# Mutating a minibinder against Vibrio mimicus arylesterase

The target is the arylesterase of Vibrio mimicus.

Target sequence: SEKLLVLGDSLSAGYQMPIEKSWPSLLPDALLEHGQDVTVINGSISGDTTGNGLARLPQLLDQHTPDLVLIELGANDGLRGFPPKVITSNLSKMISLIKDSGANVVMMQIRVPPNYGKRYSDMFYDIYPKLAEHQQVQLMPFFLEHVITKPEWMMDDGLHPKPEAQPWIAEFVAQELVKHL

Starting binder: MRGLSEEEIARAIAAMPDEEFDAYMRKYVSKLPKETKARLKNVPESERLDELDELKRSLLRDPERYGMDPFEATLFVILLEFMGLDERHYFN

All structures and outcomes here are predictions from a model, and none comes from an experiment.

## Round 1: G to M at position 84

What happens when the binder's loop gains a side chain, with G to M at position 84? The ranking barely moves, and the starting design remains the incumbent. G84 only grazes target R119 and M123, whereas M84 rests against target M123, D126 and K130. Other contacts shift too, and the loss of binder E7's salt bridge to target R80 may help offset the gains.

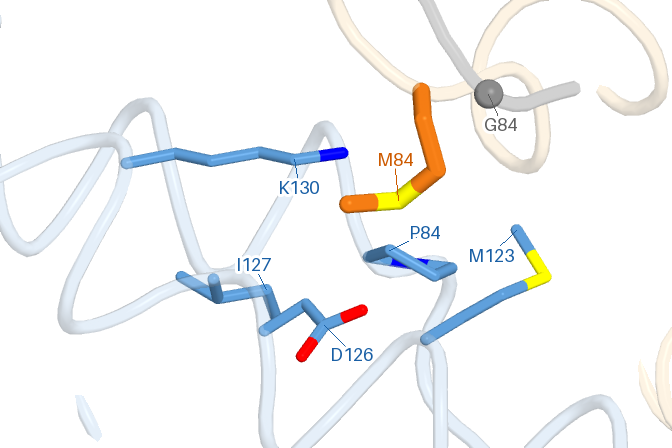
G to M at position 84, with the old side chain in gray, the new one in orange, and target P84, M123, D126, I127 and K130 in blue. Only one of the repeated predictions is pictured each time, with dashes for its possible hydrogen bonds; some don't hold up in repeat predictions, and the text doesn't count them.

## Round 2: F to Y at position 21 and F to L at position 82

How does the binder fare with F to Y at position 21 in helix 2, plus F to L at position 82 in helix 5? It ranks worse, and both mutations are dropped. In the incumbent, binder F21 lies against target R119, while binder F82 nestles among target F82, P83, P84 and Y120. Leucine may fit there less well than a flat ring, but the mutant cannot be placed reliably, and this round does not separate the mutations.

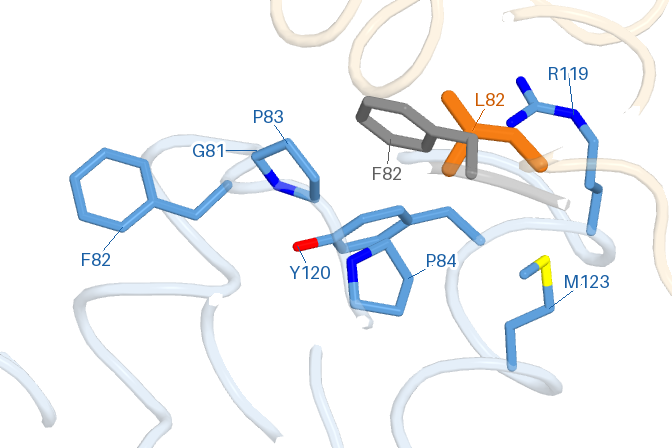
F to L at binder position 82, with target F82, P83, P84, R119 and Y120.

## Round 3: A to S at position 14 and M to Y at position 83

What comes of pairing A to S at position 14 in helix 1 with M to Y at position 83 in the loop? By the model, this design is less likely to bind, so the incumbent stays. Binder A14 tucks its methyl group against target Y116 and Y120, while binder M83 only brushes target K85, R119 and M123. The mutant's contacts are too uncertain to read.

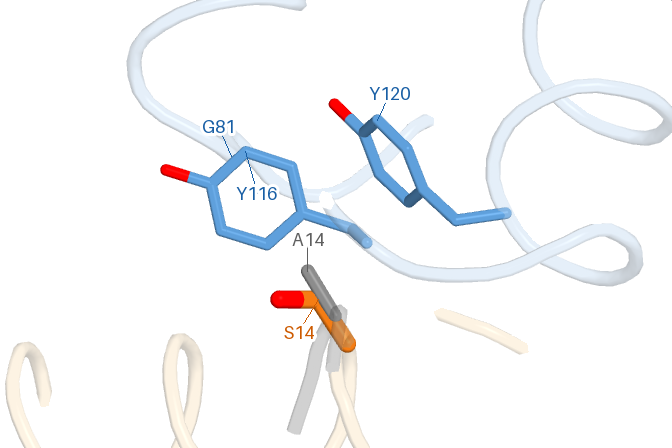
A to S at position 14, near target G81, Y116 and Y120.

## Round 4: M to Y at position 83

What does M to Y at position 83 do alone? It ranks about level with the incumbent and is not kept. Like methionine, tyrosine stays at the margin, just reaching target M123. This points to binder S14 as the likely liability in round 3, perhaps because a hydroxyl suits the target's tyrosine rings less well than a nonpolar group.

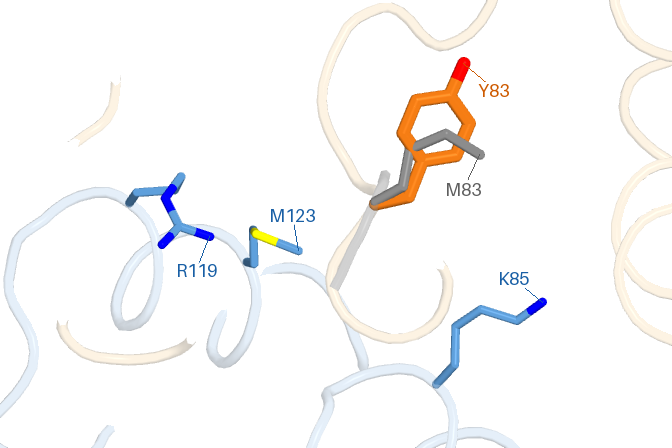
M to Y at position 83, with target K85, R119 and M123.

## Round 5: F to Y at position 21

And F to Y at position 21 by itself? Predicted stability is essentially unchanged, and the incumbent holds. The model cannot settle on a bound arrangement, so whether Y21 keeps the contact with target R119 is unknown. Still, the tie suggests that leucine at binder position 82 accounts for the drop in round 2.

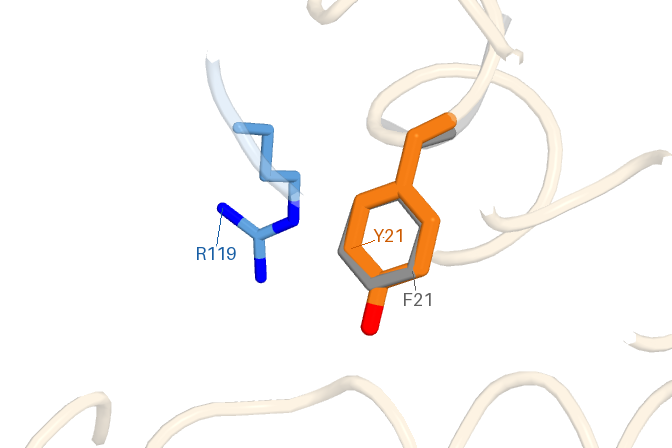
F to Y at position 21, beside target R119.

## Round 6: A to L at position 14

How does a larger nonpolar group, A to L at position 14, affect the complex? The mutation is predicted to destabilize it and is discarded. No dependable structure emerges, but leucine plausibly needs more room than alanine's site against target Y116 and Y120 offers.

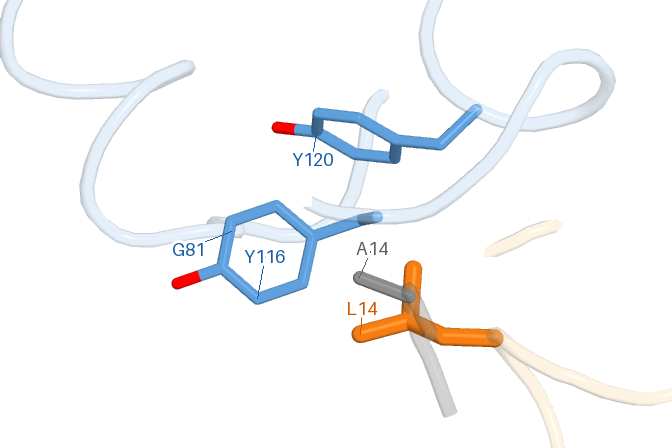
A to L at position 14, with target G81, Y116 and Y120.

## Round 7: E to W at position 81

What follows from E to W at position 81, in helix 5? The design ranks worse and is set aside. Binder E81 leans on target P83, while the placement of W81 is unresolved. A rigid double ring may be hard to accommodate where a slender, flexible polar chain fits.

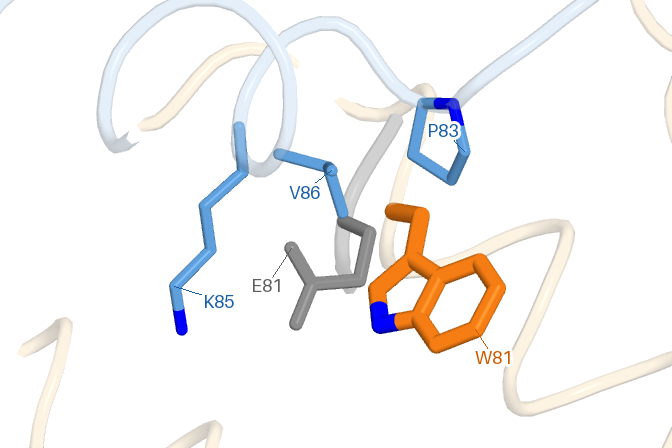
E to W at position 81, near target P83, K85 and V86.

## Round 8: A to W at position 10

Does A to W at position 10, in helix 1, change the prediction? Binding becomes less likely, by the model, so alanine stays. Binder A10 skims target G81 and P83. The mutant has no trustworthy structure, but a reasonable inference is that the gap is too narrow for tryptophan.

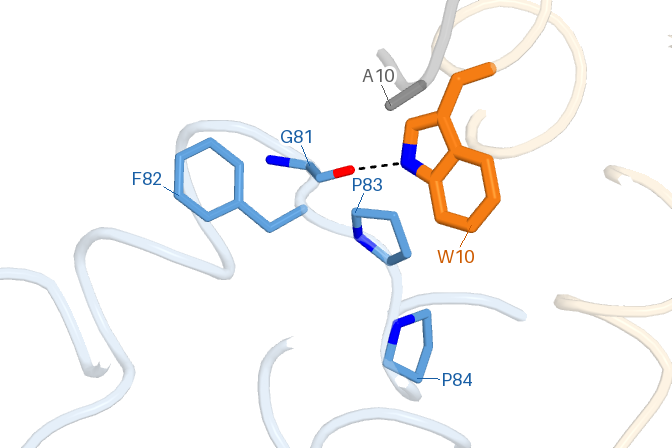
A to W at position 10, with target G81, F82, P83 and P84.

## Round 9: L to Q at position 80

What is the effect of making helix 5 more polar, with L to Q at position 80? The result is a near tie, and the incumbent remains. Either side chain makes only glancing contact with target K85, which may explain why polarity matters little here.

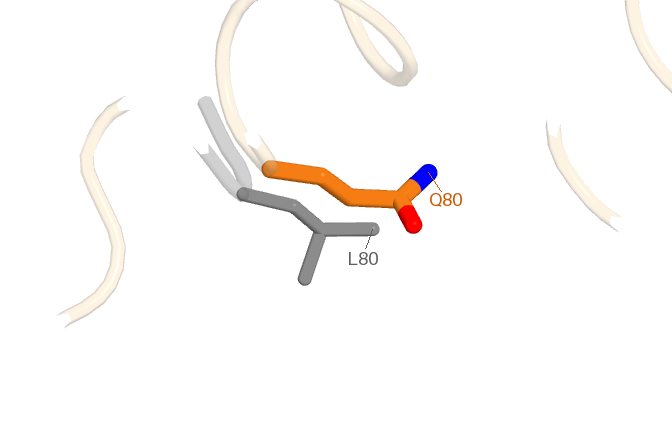
L to Q at position 80, with no target residue near enough to be drawn.

## Round 10: A to V at position 14 and M to I at position 83

How do A to V at position 14 and M to I at position 83 perform together? The design is about as likely to bind, by the model, and neither mutation is adopted. V14 retains the packing against target Y116 and Y120, reaches target G81, and forms a backbone-to-backbone hydrogen bond with target G117. Binder I83 remains peripheral. In this pairing, at least, position 14 appears to have room for a compact branched group.

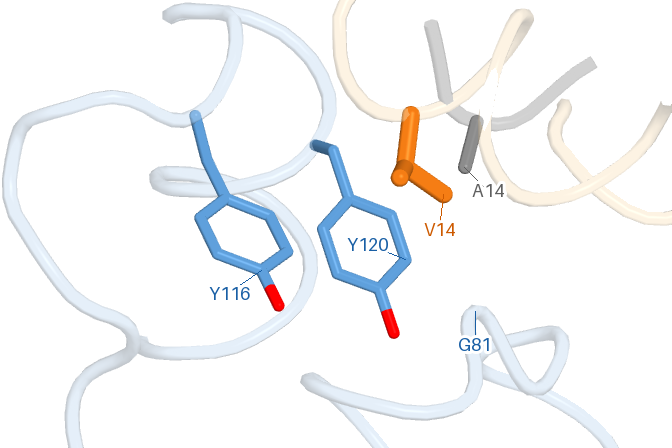
A to V at position 14, facing target G81, Y116 and Y120.

## Round 11: A to F at position 14

What about an aromatic ring, with A to F at position 14? It ranks worse than the incumbent and is dropped. Phenylalanine could in principle stack with target Y116 or Y120, alanine's neighbors, but the model finds no convincing arrangement. As with leucine, excess size is the probable cause.

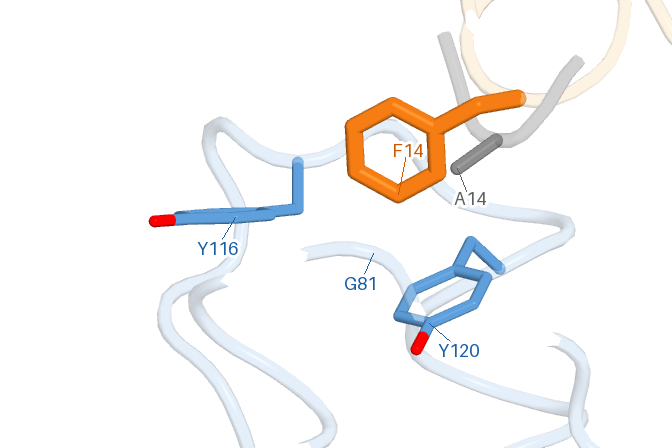
A to F at position 14, alongside target G81, Y116 and Y120.

## Round 12: L to D at position 85

What does a negative charge in the loop do, with L to D at position 85? It is predicted to stabilize the complex, and this design becomes the incumbent. Binder L85 scarcely meets target K85, whereas D85 forms a salt bridge with it. The gain probably comes from offering that lysine a complementary charge in place of a hydrocarbon.

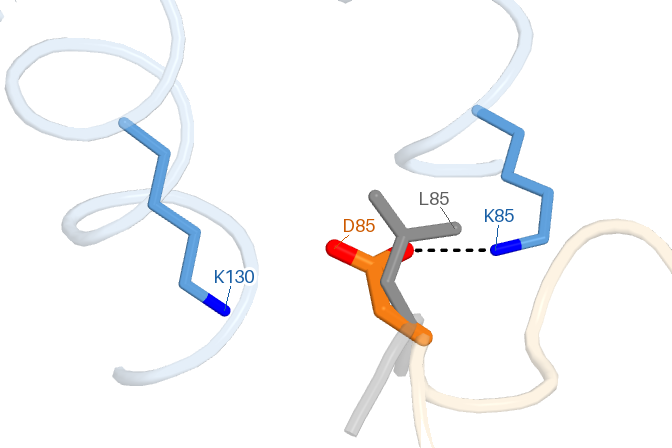
L to D at binder position 85, with target K85 and K130.

## Round 13: A to F at position 15

With D85 in place, how does A to F at position 15 in helix 1 compare? The ranking is much the same, so the mutation is left behind. A15 contacts target Y116, and F15 extends that contact to target N115. However, binder R11 and A14 lose their packing against target Y116, and binder D85 loses its salt bridge. The ring seems to trade one set of contacts for another.

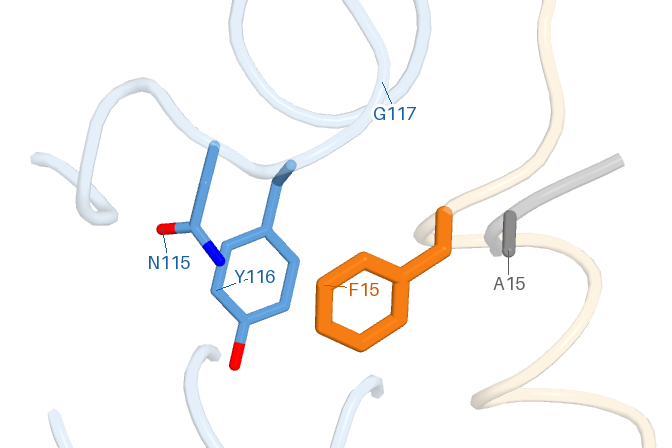
A to F at position 15, near target N115, Y116 and G117.

## Round 14: F to H at position 82

How does the complex respond to F to H at position 82? The model rates binding as more likely, and H82 joins D85 in the incumbent. Like phenylalanine, histidine sits against target P83 and Y120 and keeps a backbone hydrogen bond to target R119. It gives up packing against target P84 but adds a hydrogen bond to the backbone of target G81. A flat ring with polar atoms may suit this mixture of rings and accessible backbone.

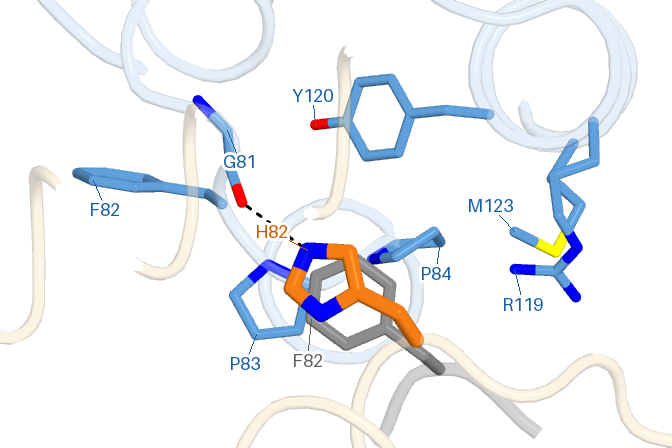
F to H at position 82, among target G81, P83, P84, R119 and Y120.

## Round 15: E to Q at position 81

What results from removing a charge, with E to Q at position 81? The mutation is predicted to destabilize the complex, so E81 is retained. Both residues rest on target P83, and the only other difference is added packing of binder E7 against target F82. The contacts do not explain the decline.

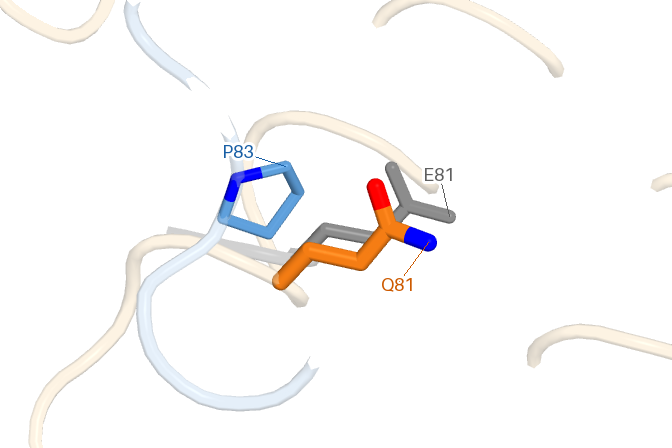
E to Q at position 81, beside target P83.

## Round 16: F to Y at position 21

How does F to Y at position 21 fare in a binder carrying H82 and D85? It ranks better, and Y21 enters the incumbent. Either ring lies against target R119, and the hydroxyl makes no new contact that would account for the gain. Since the same mutation is neutral in round 5, its value appears to depend on the surrounding sequence.

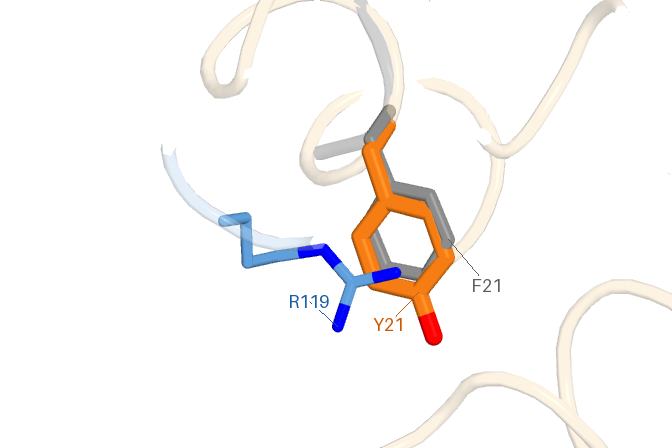
F to Y at position 21, with target R119.

## Round 17: A to S at position 10 and E to Q at position 81

What happens when A to S at position 10 accompanies E to Q at position 81? The pair ranks slightly better, and both are kept. Where A10 hardly reaches the target, S10 hydrogen-bonds to the backbone of target G81 and packs against target P83. Binder Q81 keeps its contact with target P83, adds target V86, and makes a backbone-to-backbone hydrogen bond with target K85.

Meanwhile, binder D85 gains a salt bridge to target K130, and binder H82 loses its bond to target G81. Neither mutation can take sole credit: serine is untested alone, and glutamine alone ranks worse in an earlier background.

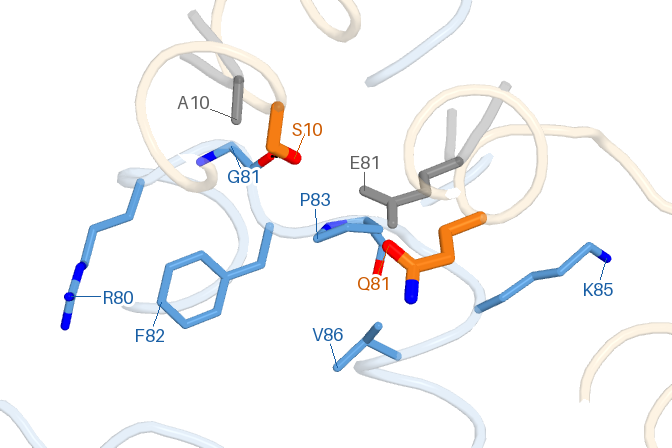
A to S at position 10 and E to Q at position 81, with target R80, G81, F82, P83, K85 and V86.

## The resulting design

The best design overall carries S10, Y21, Q81, H82 and D85. It ranks far better than the start, and the model has moderate confidence in its interface.

Final binder: MRGLSEEEISRAIAAMPDEEYDAYMRKYVSKLPKETKARLKNVPESERLDELDELKRSLLRDPERYGMDPFEATLFVILLQHMGDDERHYFN

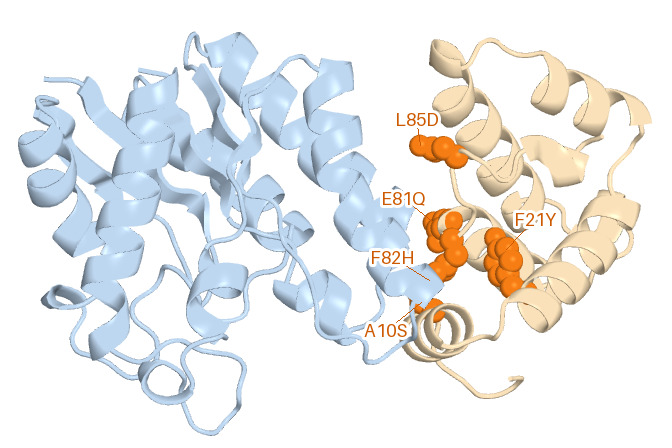
The whole final complex, with the target in pale blue, the binder in pale orange, and side chains that differ from the start as orange spheres.

## What this target wants from a binder

The predictions favor small side chains where helix 1 meets the target. Binder position 14 suits alanine against target Y116 and Y120, with valine tolerated in the pairing tried. Position 10 accepts alanine or serine beside target G81 and P83.

Rings are favored at binder positions 82 and 21: histidine against target P83, P84 and Y120, and, once H82 and D85 are present, tyrosine against target R119. Position 81 takes a slender polar chain on target P83, with the choice of glutamate or glutamine depending on context.

Acidic residues complement the target's positive charges, most clearly aspartate at binder position 85, opposite target K85 and K130. Binder E7 and E87 also form modelled salt bridges, with target R80 and R119 respectively, though no mutation tests them.

The predictions argue against tryptophan at binder positions 10 and 81, leucine or phenylalanine at 14, and probably serine at 14 and leucine at 82. The mutations tried at positions 15, 80, 83 and 84 bring no clear predicted benefit, even when they add contacts.